Shaping an antibody against a Staphylococcus aureus MarR protein

A lysine on a beta strand of the target reaches toward both chains of the antibody, lying against a tyrosine from each and pairing with a glutamate. It belongs to a site of helices, strands and loops on a MarR family regulatory protein from Staphylococcus aureus, and the binder is an antibody Fv. The structures and effects on binding here are a prediction model's educated guesses, not measurements.

The target sequence: MLSQEFFNSFITIYRPYLKLAEPILEKHNIYYGQWLILRDIAKYQPTTLIEISHRRAIEKPTARKTLKALIENDLITVENSLEDKRQKFLTLTPKGHELYEIVVLMYKSSNKQ

The starting design: VH: EVQLVESGGGLVQPGGSLRLSCAASGFNLDYYDMSWVRQAPGKGLEWVATIEDDDSSTYYLDSVKGRFTISRDSSKNTLYLQMNSLRAEDTAVYYCAPLDYFNFAYWGQGTLVTVSS VL: DIQMTQSPSSLSASVGDRVTITCKASQNIYKFLAWYQQKPGKAPKTLIYLASKLETGVPSRFSGSGSGTDFTLTISSLQPEDFATYFCLQLYSYPFTFGQGTKVEIK

A model of the two together, with the target as the first chain:
């Protein structure tokens, strides 16, 4: 469906959406840019730093710094690949999944108005 | 198969210079932060330098800063450590290793540098 | 700089013993700690990354735990091939720093 992808592309920078999520994100010691990476992982997990960098059009060092912050807060983790022992993937922790669901549900409730 | 082959070690006098090489095969070293780690004979491990995968950021152990330069050549898939003004305390086996998800997953076999009069 | 203090510096144990090695960081490093095994004349080998994640191909008798400043490597039943020196490494901030190592000798 193009409508949700279009919606996400154009509203990600609108200040009202930043203000809506801010209290929950502050409780978990992350800011909006880190939320966008967490959300990307939630949608595409299992995924890699290189894939996130390409999808988000961000530099690898910036992505790596963001992933470090998400790991500090126990929101994502790294798993070994069963298919290729050299490869590792990023997934949400249970805490990360809970945060994702809360924020997504909050946005859905706001949009019904 | 991943391989890392260090070379360029040897005997050198204090104040001399050496350039270490680490040839990578089985992966593209441009996708990883690359590090040098050393081990003096009979001693523990010591991180020396890291070059991050965009070549714009380098980090060094304080005791080597200004004397050592980490770099890479993407066309040769090779990491370098230029070591100048060598001192006796730089004597060690030098390993190269990629940093992957906050871990040194693969290590070369090492190359010995001996700094002695 | 973050100092990593490893204990004990050496130990002797019998095959089948439970072995515990500890590593203490001078400040919070969250989970950014790895454990390495090194046998004489060889490069180090990863056992554990991110404090508790077992690297691919490492036997399940190895486990890691801890976060913050206190970390533990456990070998649940020591085997003859586990004779080695073990190092912890913090990867939270530059300069990355190793513990001084623990030499494990089999009786």
């Amino acid at each position: 469906m193009l409508s949700q992808e279009f919606f996400n592309s154009f509203i990600t920078i609108y200040r009202p959406y930043l203000k809506l999520a801010e209290p929950i994100l502050e409780k978990h010691n992350i800011y909006y840019g880190q939320w966008l990476i967490l959300r990307d992982i939630a949608k595409y997990q299992p995924t890699t730093l290189i894939e996130i960098s390409h999808r988000r059009a961000i530099e690898k060092p910036t992505a790596r710094k963001t992933l470090k912050a998400l790991i500090e807060n126990d929101l994502i983790t790294v798993e070994n690949s069963l298919e290729d022992k050299r490869q590792k993937f990023l997934t949400l922790t249970p805490k990360g999944h809970e945060l994702y669901e809360i924020v997504v549900l909050m946005y859905k409730s706001s949009n019904k108005q | 198969e991943v391989q890392l082959v260090e070379s360029g070690g040897g005997l050198v006098q204090p104040g001399g210079s050496l350039r270490l090489s680490c040839a990578a095969s089985g992966f593209n070293l441009d996708y990883y932060d690359m590090s040098w780690v050393r081990q003096a004979p009979g001693k523990g491990l010591e991180w020396v330098a890291t070059i991050e995968d965009d070549d714009s950021s380098t980090y060094y152990l304080d005791s080597v800063k200004g004397r050592f330069t980490i770099s890479r050549d993407s066309s040769k898939n090779t990491l370098y450590l230029q070591m100048n003004s060598l001192r006796a305390e730089d004597t060690a086996v030098y390993y190269c290793a990629p940093l992957d998800y906050f871990n040194f997953a693969y290590w070369g076999q090492g190359t010995l540098v001996t700094v002695s009069s | 700089d973050i100092q990593m203090t490893q204990s004990p510096s050496s130990l002797s144990a019998s095959v089948g013993d439970r072995v515990t090695i500890t590593c203490k960081a001078s400040q919070n490093i969250y989970k950014f700690l790895a454990w390495y095994q090194q046998k004489p004349g060889k490069a180090p080998k990863t056992l554990i990354y991110l404090a508790s994640k077992l690297e691919t191909g490492v036997p399940s008798r190895f486990s890691g735990s801890g976060s913050g400043t206190d970390f533990t490597l456990t070998i649940s039943s020591l085997q003859p091939e586990d004779f080695a020196t073990y190092f912890c490494l913090q990867l939270y901030s530059y300069p990355f720093t190793f513990g001084q190592g623990t030499k494990v000798e089999i009786k």

Numbering runs sequentially along each chain, not by an antibody scheme. Binder residues carry VH or VL, and those without a prefix are the target's. That lysine is Lys88, and it joins Leu49, Val78 and Leu90 in cradling VH Tyr101. Nearby, a helical stretch presents Lys60, Arg64, Lys68, Ile71 and Glu72, and a loop offers Lys85 and Arg86. Each step modifies the best design so far, which I call the parent.

The first step is VL Y92D, in CDR-L3, and as a result predicted affinity increases. The tyrosine lies against Lys68 and Glu72, with a backbone hydrogen bond to Lys68. The aspartate keeps that bond, adds one to Arg64 and forms a salt bridge with Lys68. An acid plausibly suits this basic stretch, though the pose also shifts and rearranges several VH contacts. This design becomes the parent.

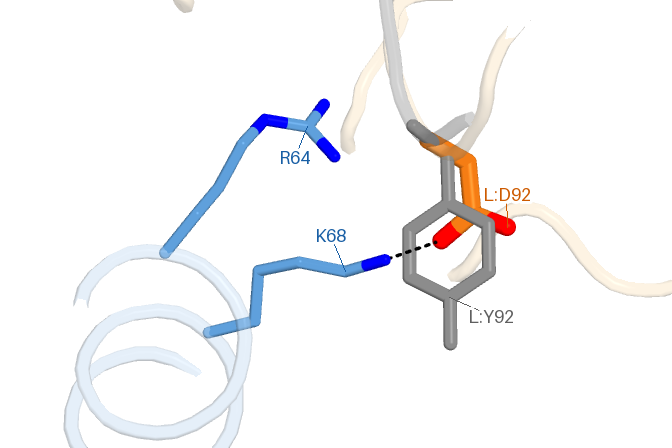
VL Y92D beside Arg64 and Lys68, with the old binder laid onto the new pose, the old side chain gray, the new one orange and the target's residues blue. Dashes in these pictures mark polar contacts in a single prediction; the description keeps to bonds found in a majority of the models.

Next come VH F27Y, Y31L and Y101N with VL L50F, a variant predicted to bind far less strongly. In the parent, VH Phe27 rests on Arg86, VH Tyr31 grazes Ile50, VH Tyr101 meets Leu49 and Arg64, and VL Leu50 touches Val78. The model cannot place the variant reliably, so there are no new contacts to read. Losing the ring at VH 101 is one suspect, and the parent stays.

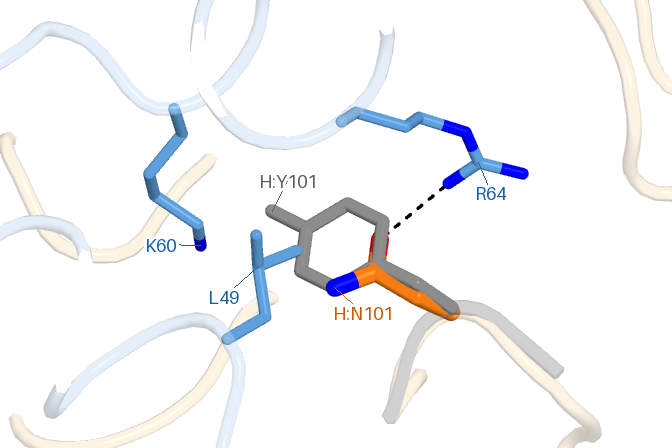
VH Y101N, shown with Leu49, Lys60 and Arg64.

Relative to the parent, VL Y30F leaves the modelled interaction about as strong. Both rings sit against Glu72, which suggests that the hydroxyl of this CDR-L1 tyrosine contributes little. The change is not kept.

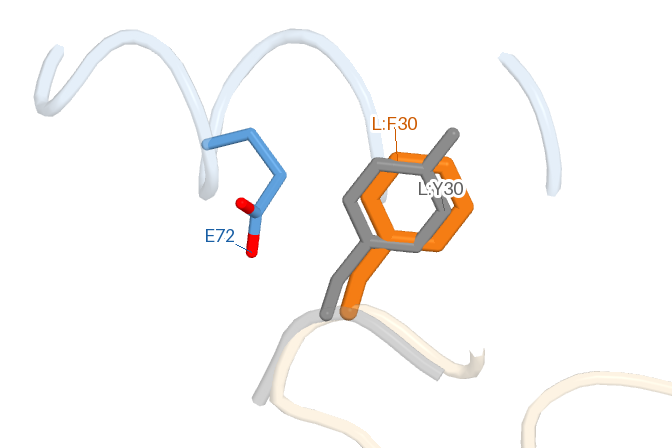
VL Y30F next to Glu72.

The following step combines VH D30S, D53S and A105D with VL Y30N, and I read the prediction as a gain for binding. VH 30 has no lasting contact either way. VH 53, in CDR-H2, trades a salt bridge with Lys60 and a hydrogen bond to His54 for a hydrogen bond to the Pro61 backbone. VH 105 goes from leaning on Lys85 to a backbone hydrogen bond with it, and VL Asn30 stays against Glu72 while bonding to its backbone. The pose shifts, bringing VH Glu52 to Lys65 and VH Tyr101 onto Leu67 and Val78. The credit cannot be divided, and all four changes carry forward.

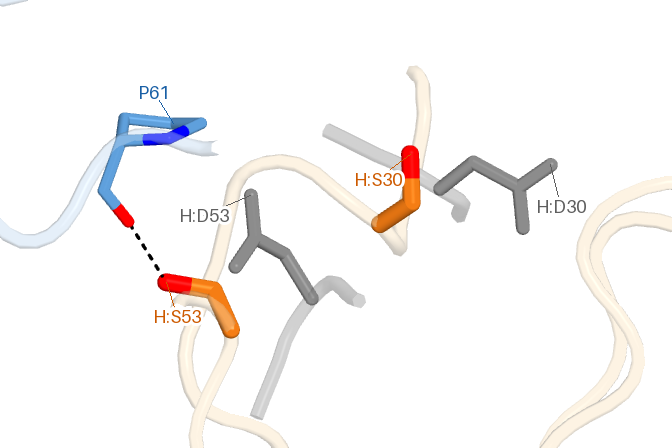
VH D53S and D30S with Pro61, the old binder laid onto the new pose.

With VH D54G, computed affinity decreases. The aspartate rests on Thr62, whereas glycine only brushes Glu59 and Pro61. The salt bridge from VH Glu52 to Lys65 also goes, as does some CDR-H3 packing on Leu67 and Arg64. Glycine may leave CDR-H2 too flexible to hold its neighbors in place, and the aspartate stays.

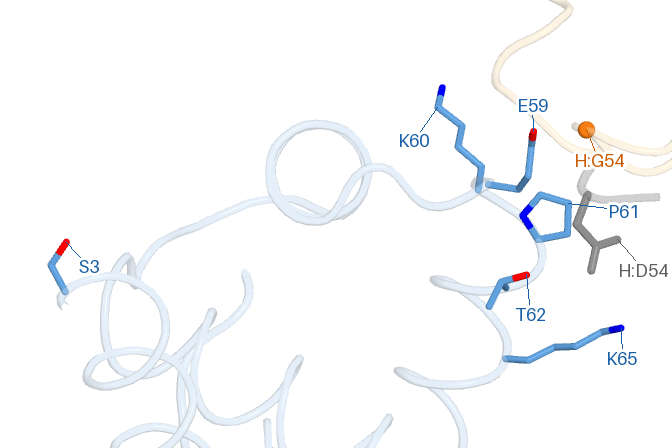
VH D54G among Glu59, Lys60, Pro61, Thr62 and Lys65.

The VH E52Q variant is expected to bind less strongly. Glutamate forms salt bridges with Arg64 and Lys65, while glutamine, similar in shape but neutral, finds no stable partner. VH Asp54 picks up Lys60 and Pro61, but CDR-H3 again loses packing. The charge seems useful while it has those partners, so the parent keeps it.

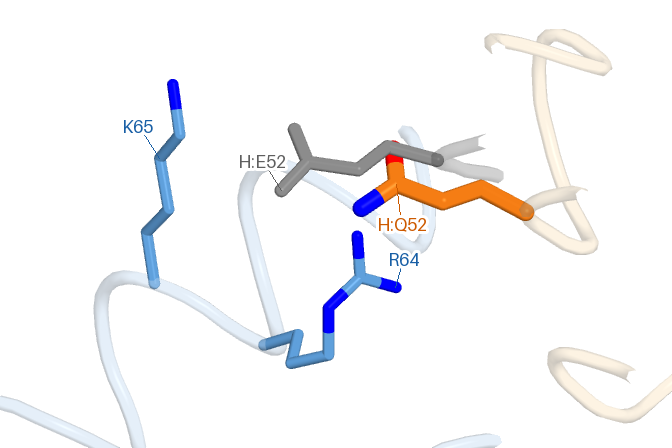
VH E52Q with Arg64 and Lys65.

Compared with the parent, VH Y31D, D100I and F102W together make the predicted interaction stronger. In CDR-H1, a tyrosine that skims Pro61 gives way to an aspartate that lies against Ile50 and Lys60 and pairs with the lysine's charge. In CDR-H3, VH 100 loses a faint contact with Arg86, and the larger ring of VH Trp102 adds Leu67 to the phenylalanine's Arg64, Lys68 and Ile71. Elsewhere, VH Tyr32 reaches Ile50, VH Asp54 engages Glu59 and Lys60, and VH Glu52 lets go of Lys65. Charge pairing and broader nonpolar cover could both help, and the trio enters the parent.

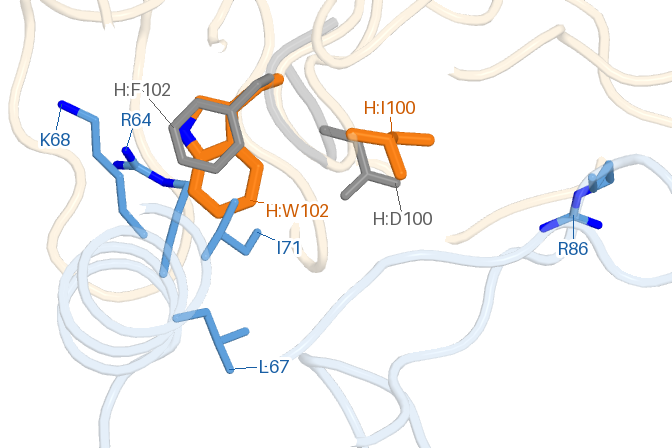
VH F102W and D100I with Arg64, Leu67, Lys68, Ile71 and Arg86.

Then come VH Y101I and D105Y with VL E55F, which I take to be a large loss for predicted binding. In the parent, VH Tyr101 hydrogen bonds to the Leu49 backbone and nestles among Leu49, Val78, Lys88 and Leu90, while VH Asp105 and VL Glu55 each pair with Lys88. No trustworthy pose emerges for the variant. Stripping the ring and the acids from around that lysine is a likely cause, and the set is dropped.

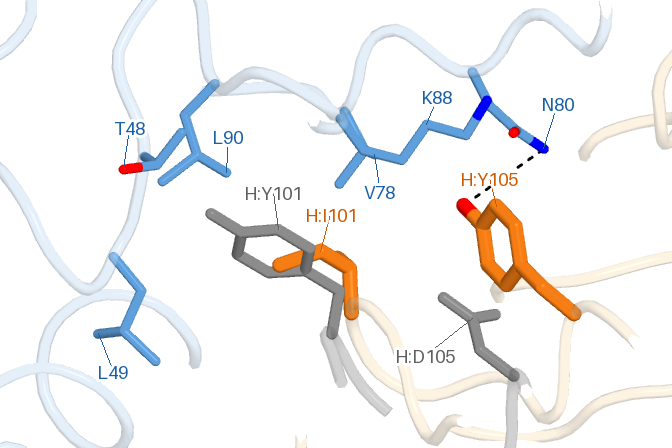
VH Y101I and D105Y with Leu49, Val78, Lys88 and Leu90.

As a result of VH S53K, Y101H and Y106Q, modelled affinity falls sharply. VH 53 leaves Lys60 to hydrogen bond with the target's Ser53, and VH Asp31 loses Lys60 too. VH His101 keeps Val78 and Lys88 but not Leu49 or Leu90, presumably being too short to fill the tyrosine's place. VH Gln106 hardly meets Arg86, where the ring sat. New contacts with Arg64 and Arg86 do not rescue the variant, and it is discarded.

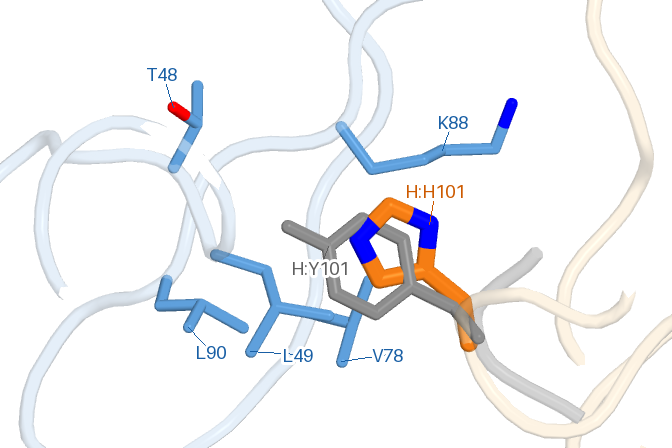
VH Y101H with Leu49, Val78, Lys88 and Leu90.

Made on the current parent, the VH E52Q variant is predicted to bind about as strongly. Here the glutamate only grazes Pro61, and glutamine settles against the same proline. With no salt bridges left to lose, removing the charge apparently costs little, a reminder that a change depends on its background. The parent is retained.

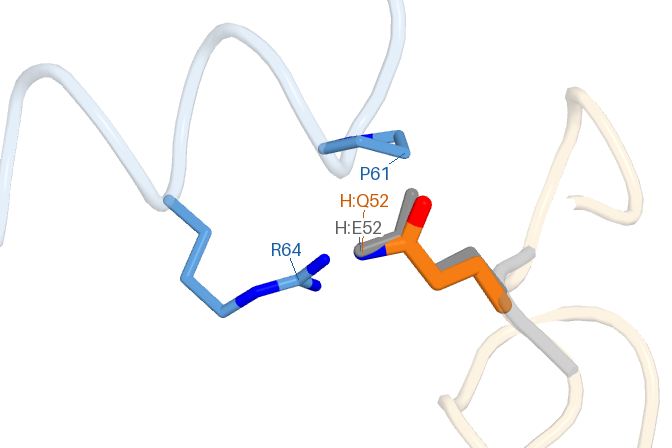
VH E52Q with Pro61 and Arg64.

Relative to the parent, VH S53D with VL N30L and Y49S makes the computed interaction much weaker. VH Asp53 stays on Lys60 and gains a salt bridge with Arg64, and VL Leu30 still touches Glu72. Serine at framework position VL 49, however, gives up the tyrosine's packing on Val78, Asn80 and Lys88 and its hydrogen bond to Asn80. That gap may be the main cost, though CDR-H1 also loosens from Ile50 and Lys60. Nothing is kept.

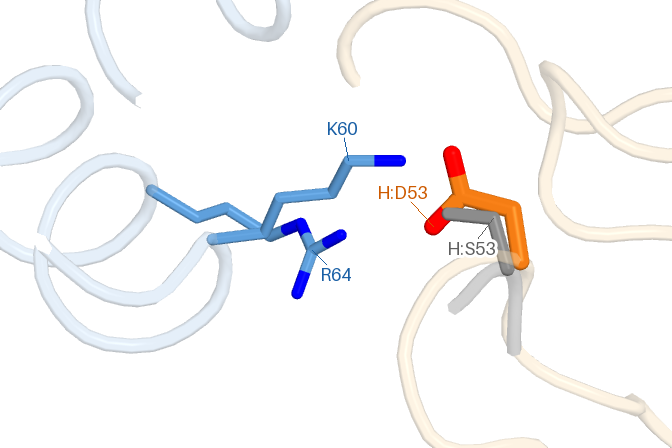
VH S53D with Lys60 and Arg64, the old binder laid onto the new pose.

To my eye, VH G26A, D55R and Y106V with VL F32R amount to a heavy loss in predicted binding. VH 26 and VH 106 both release Arg86. VH 55 escapes a like charge at Glu59 but only skims the target's Arg55 and Ala57. VL 32 leaves Lys68, Ile71 and Glu72 to bond with Glu51 and the Pro46 backbone. The antibody now sits in a different pose, so these contacts say little about individual changes, and the parent stands.

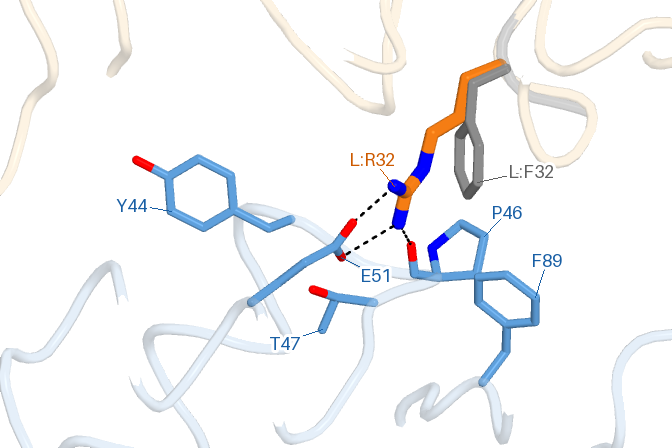
VL F32R with Tyr44, Pro46, Thr47, Glu51 and Phe89, the old binder laid onto the new pose.

With VL F32L, Y49F and L50V, expected affinity drops steeply. VL Leu32 holds Lys68 but no longer covers Ile71 or Glu72. VL Phe49 packs as the tyrosine does but cannot hydrogen bond to Asn80, and VL Val50 still meets Val78. CDR-H1 again slips from Ile50 and Lys60. Each change trims a side chain, and the small losses perhaps add up. The parent remains.

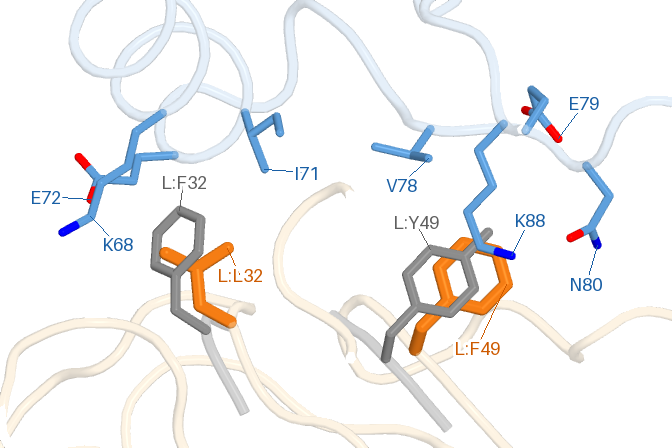
VL Y49F and F32L with Lys68, Ile71, Glu72, Val78, Asn80 and Lys88.

The variant carrying VH E52W and VL N30Y, E55W and T56Y is predicted to bind less strongly. VH Trp52 reaches Arg64, while VL Tyr30 and VL Tyr56 keep their predecessors' partners, Glu72 and Lys85. VL Trp55 lies against Lys88 but forfeits the salt bridge, and CDR-H1 loses packing once more. The added rings seem not to repay those losses, and they are left behind.

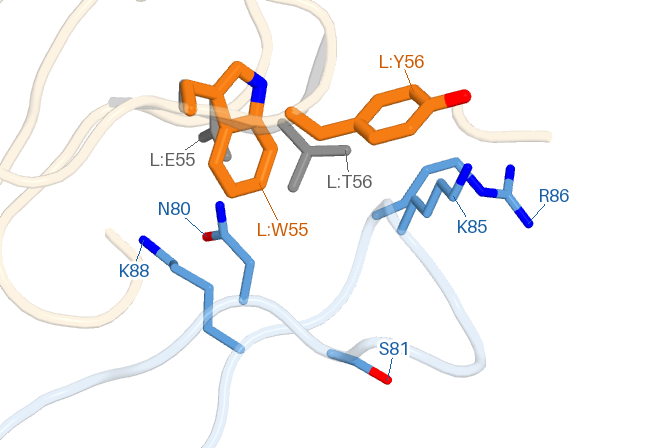
VL T56Y and E55W with Asn80, Lys85, Arg86 and Lys88.

Against the parent, VH E52K and Y106S with VL F32W make the predicted interaction far weaker. VL Trp32 keeps the phenylalanine's contacts and adds a hydrogen bond to Glu72, and VH Ser106 swaps packing on Arg86 for a hydrogen bond. VH Lys52, replacing a residue that hardly touches the target, puts a positive charge near Arg64, and VH Asp31 parts from Lys60. Repulsion is a plausible contributor, and the parent is unchanged.

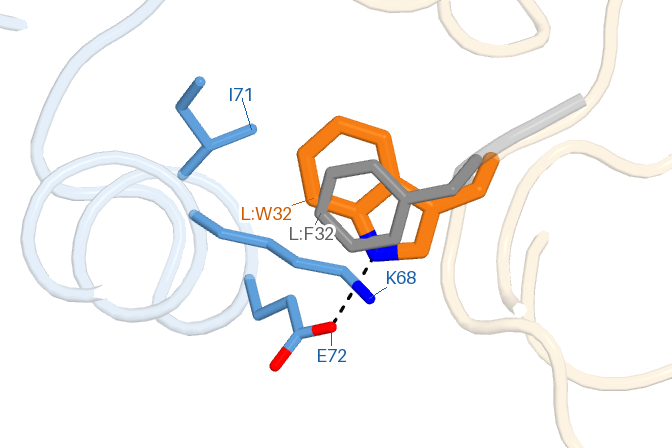
VL F32W with Lys68, Ile71 and Glu72.

The way I see it, VH D31Y, Y32K and D54S are a large loss for modelled binding. VH Tyr31 touches Ile50 but not Lys60, and VH Lys32 abandons Ile50 to graze Arg86. VH Ser54 stays against Lys60 and Pro61 without the aspartate's hydrogen bond or salt bridge, and VH Asp105 loses Lys88. Taking the acids away from Lys60 while adding a lysine probably suits this basic surface poorly. These changes are set aside.

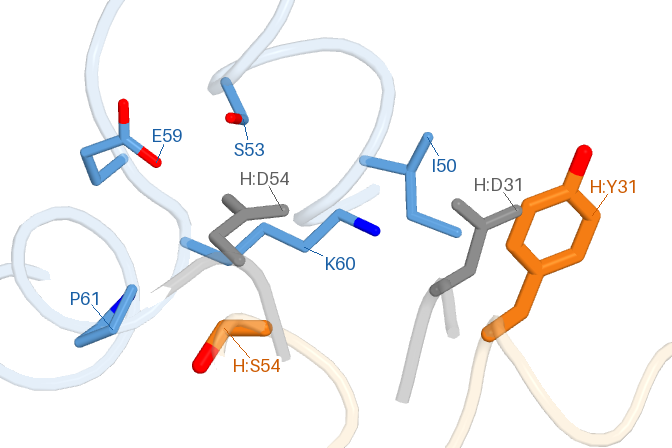
VH D54S and D31Y with Ile50, Glu59, Lys60 and Pro61.

The best design overall carries VH D30S, Y31D, D53S, D100I, F102W and A105D with VL Y30N and Y92D. It is predicted to bind far more strongly than the start, through a confidently modelled interface.

The final design: VH: EVQLVESGGGLVQPGGSLRLSCAASGFNLSDYDMSWVRQAPGKGLEWVATIESDDSSTYYLDSVKGRFTISRDSSKNTLYLQMNSLRAEDTAVYYCAPLIYWNFDYWGQGTLVTVSS VL: DIQMTQSPSSLSASVGDRVTITCKASQNINKFLAWYQQKPGKAPKTLIYLASKLETGVPSRFSGSGSGTDFTLTISSLQPEDFATYFCLQLDSYPFTFGQGTKVEIK

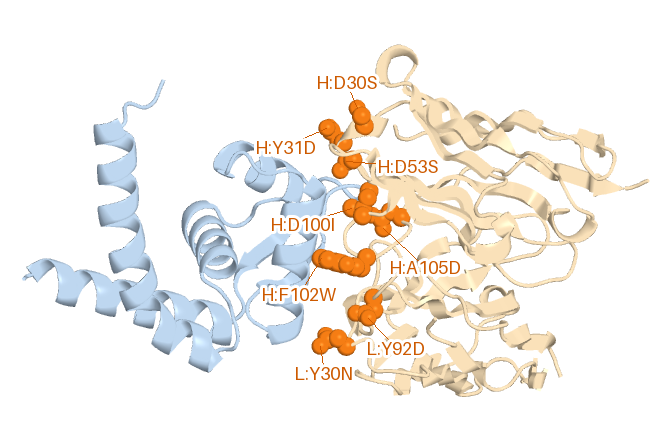
The whole final complex, with the target pale blue, the binder pale orange and the side chains that differ from the start as orange spheres.

For this target, the predictions favor aromatic rings on the nonpolar patches and acids beside the basic residues. The rings are a tyrosine at VH 101 among Leu49, Val78 and Leu90, a tryptophan at VH 102 and a phenylalanine at VL 32 around Lys68 and Ile71, and tyrosines at VL 49 by Asn80 and VH 106 on Arg86. The acids are VH Asp31 and VH Asp54 for Lys60, VH Asp33 for Arg64, VL Asp92 for Lys68, and VH Asp105 and VL Glu55 for Lys88. VL 30 looks tolerant, as does VH 52 toward glutamine once its salt bridges are gone.

The predictions argue against shrinking those rings, removing paired acids, placing glycine at VH 54 or adding positive charge near Lys60 and Arg64. Most of that evidence comes from grouped changes, so the overall pattern deserves more trust than any single position.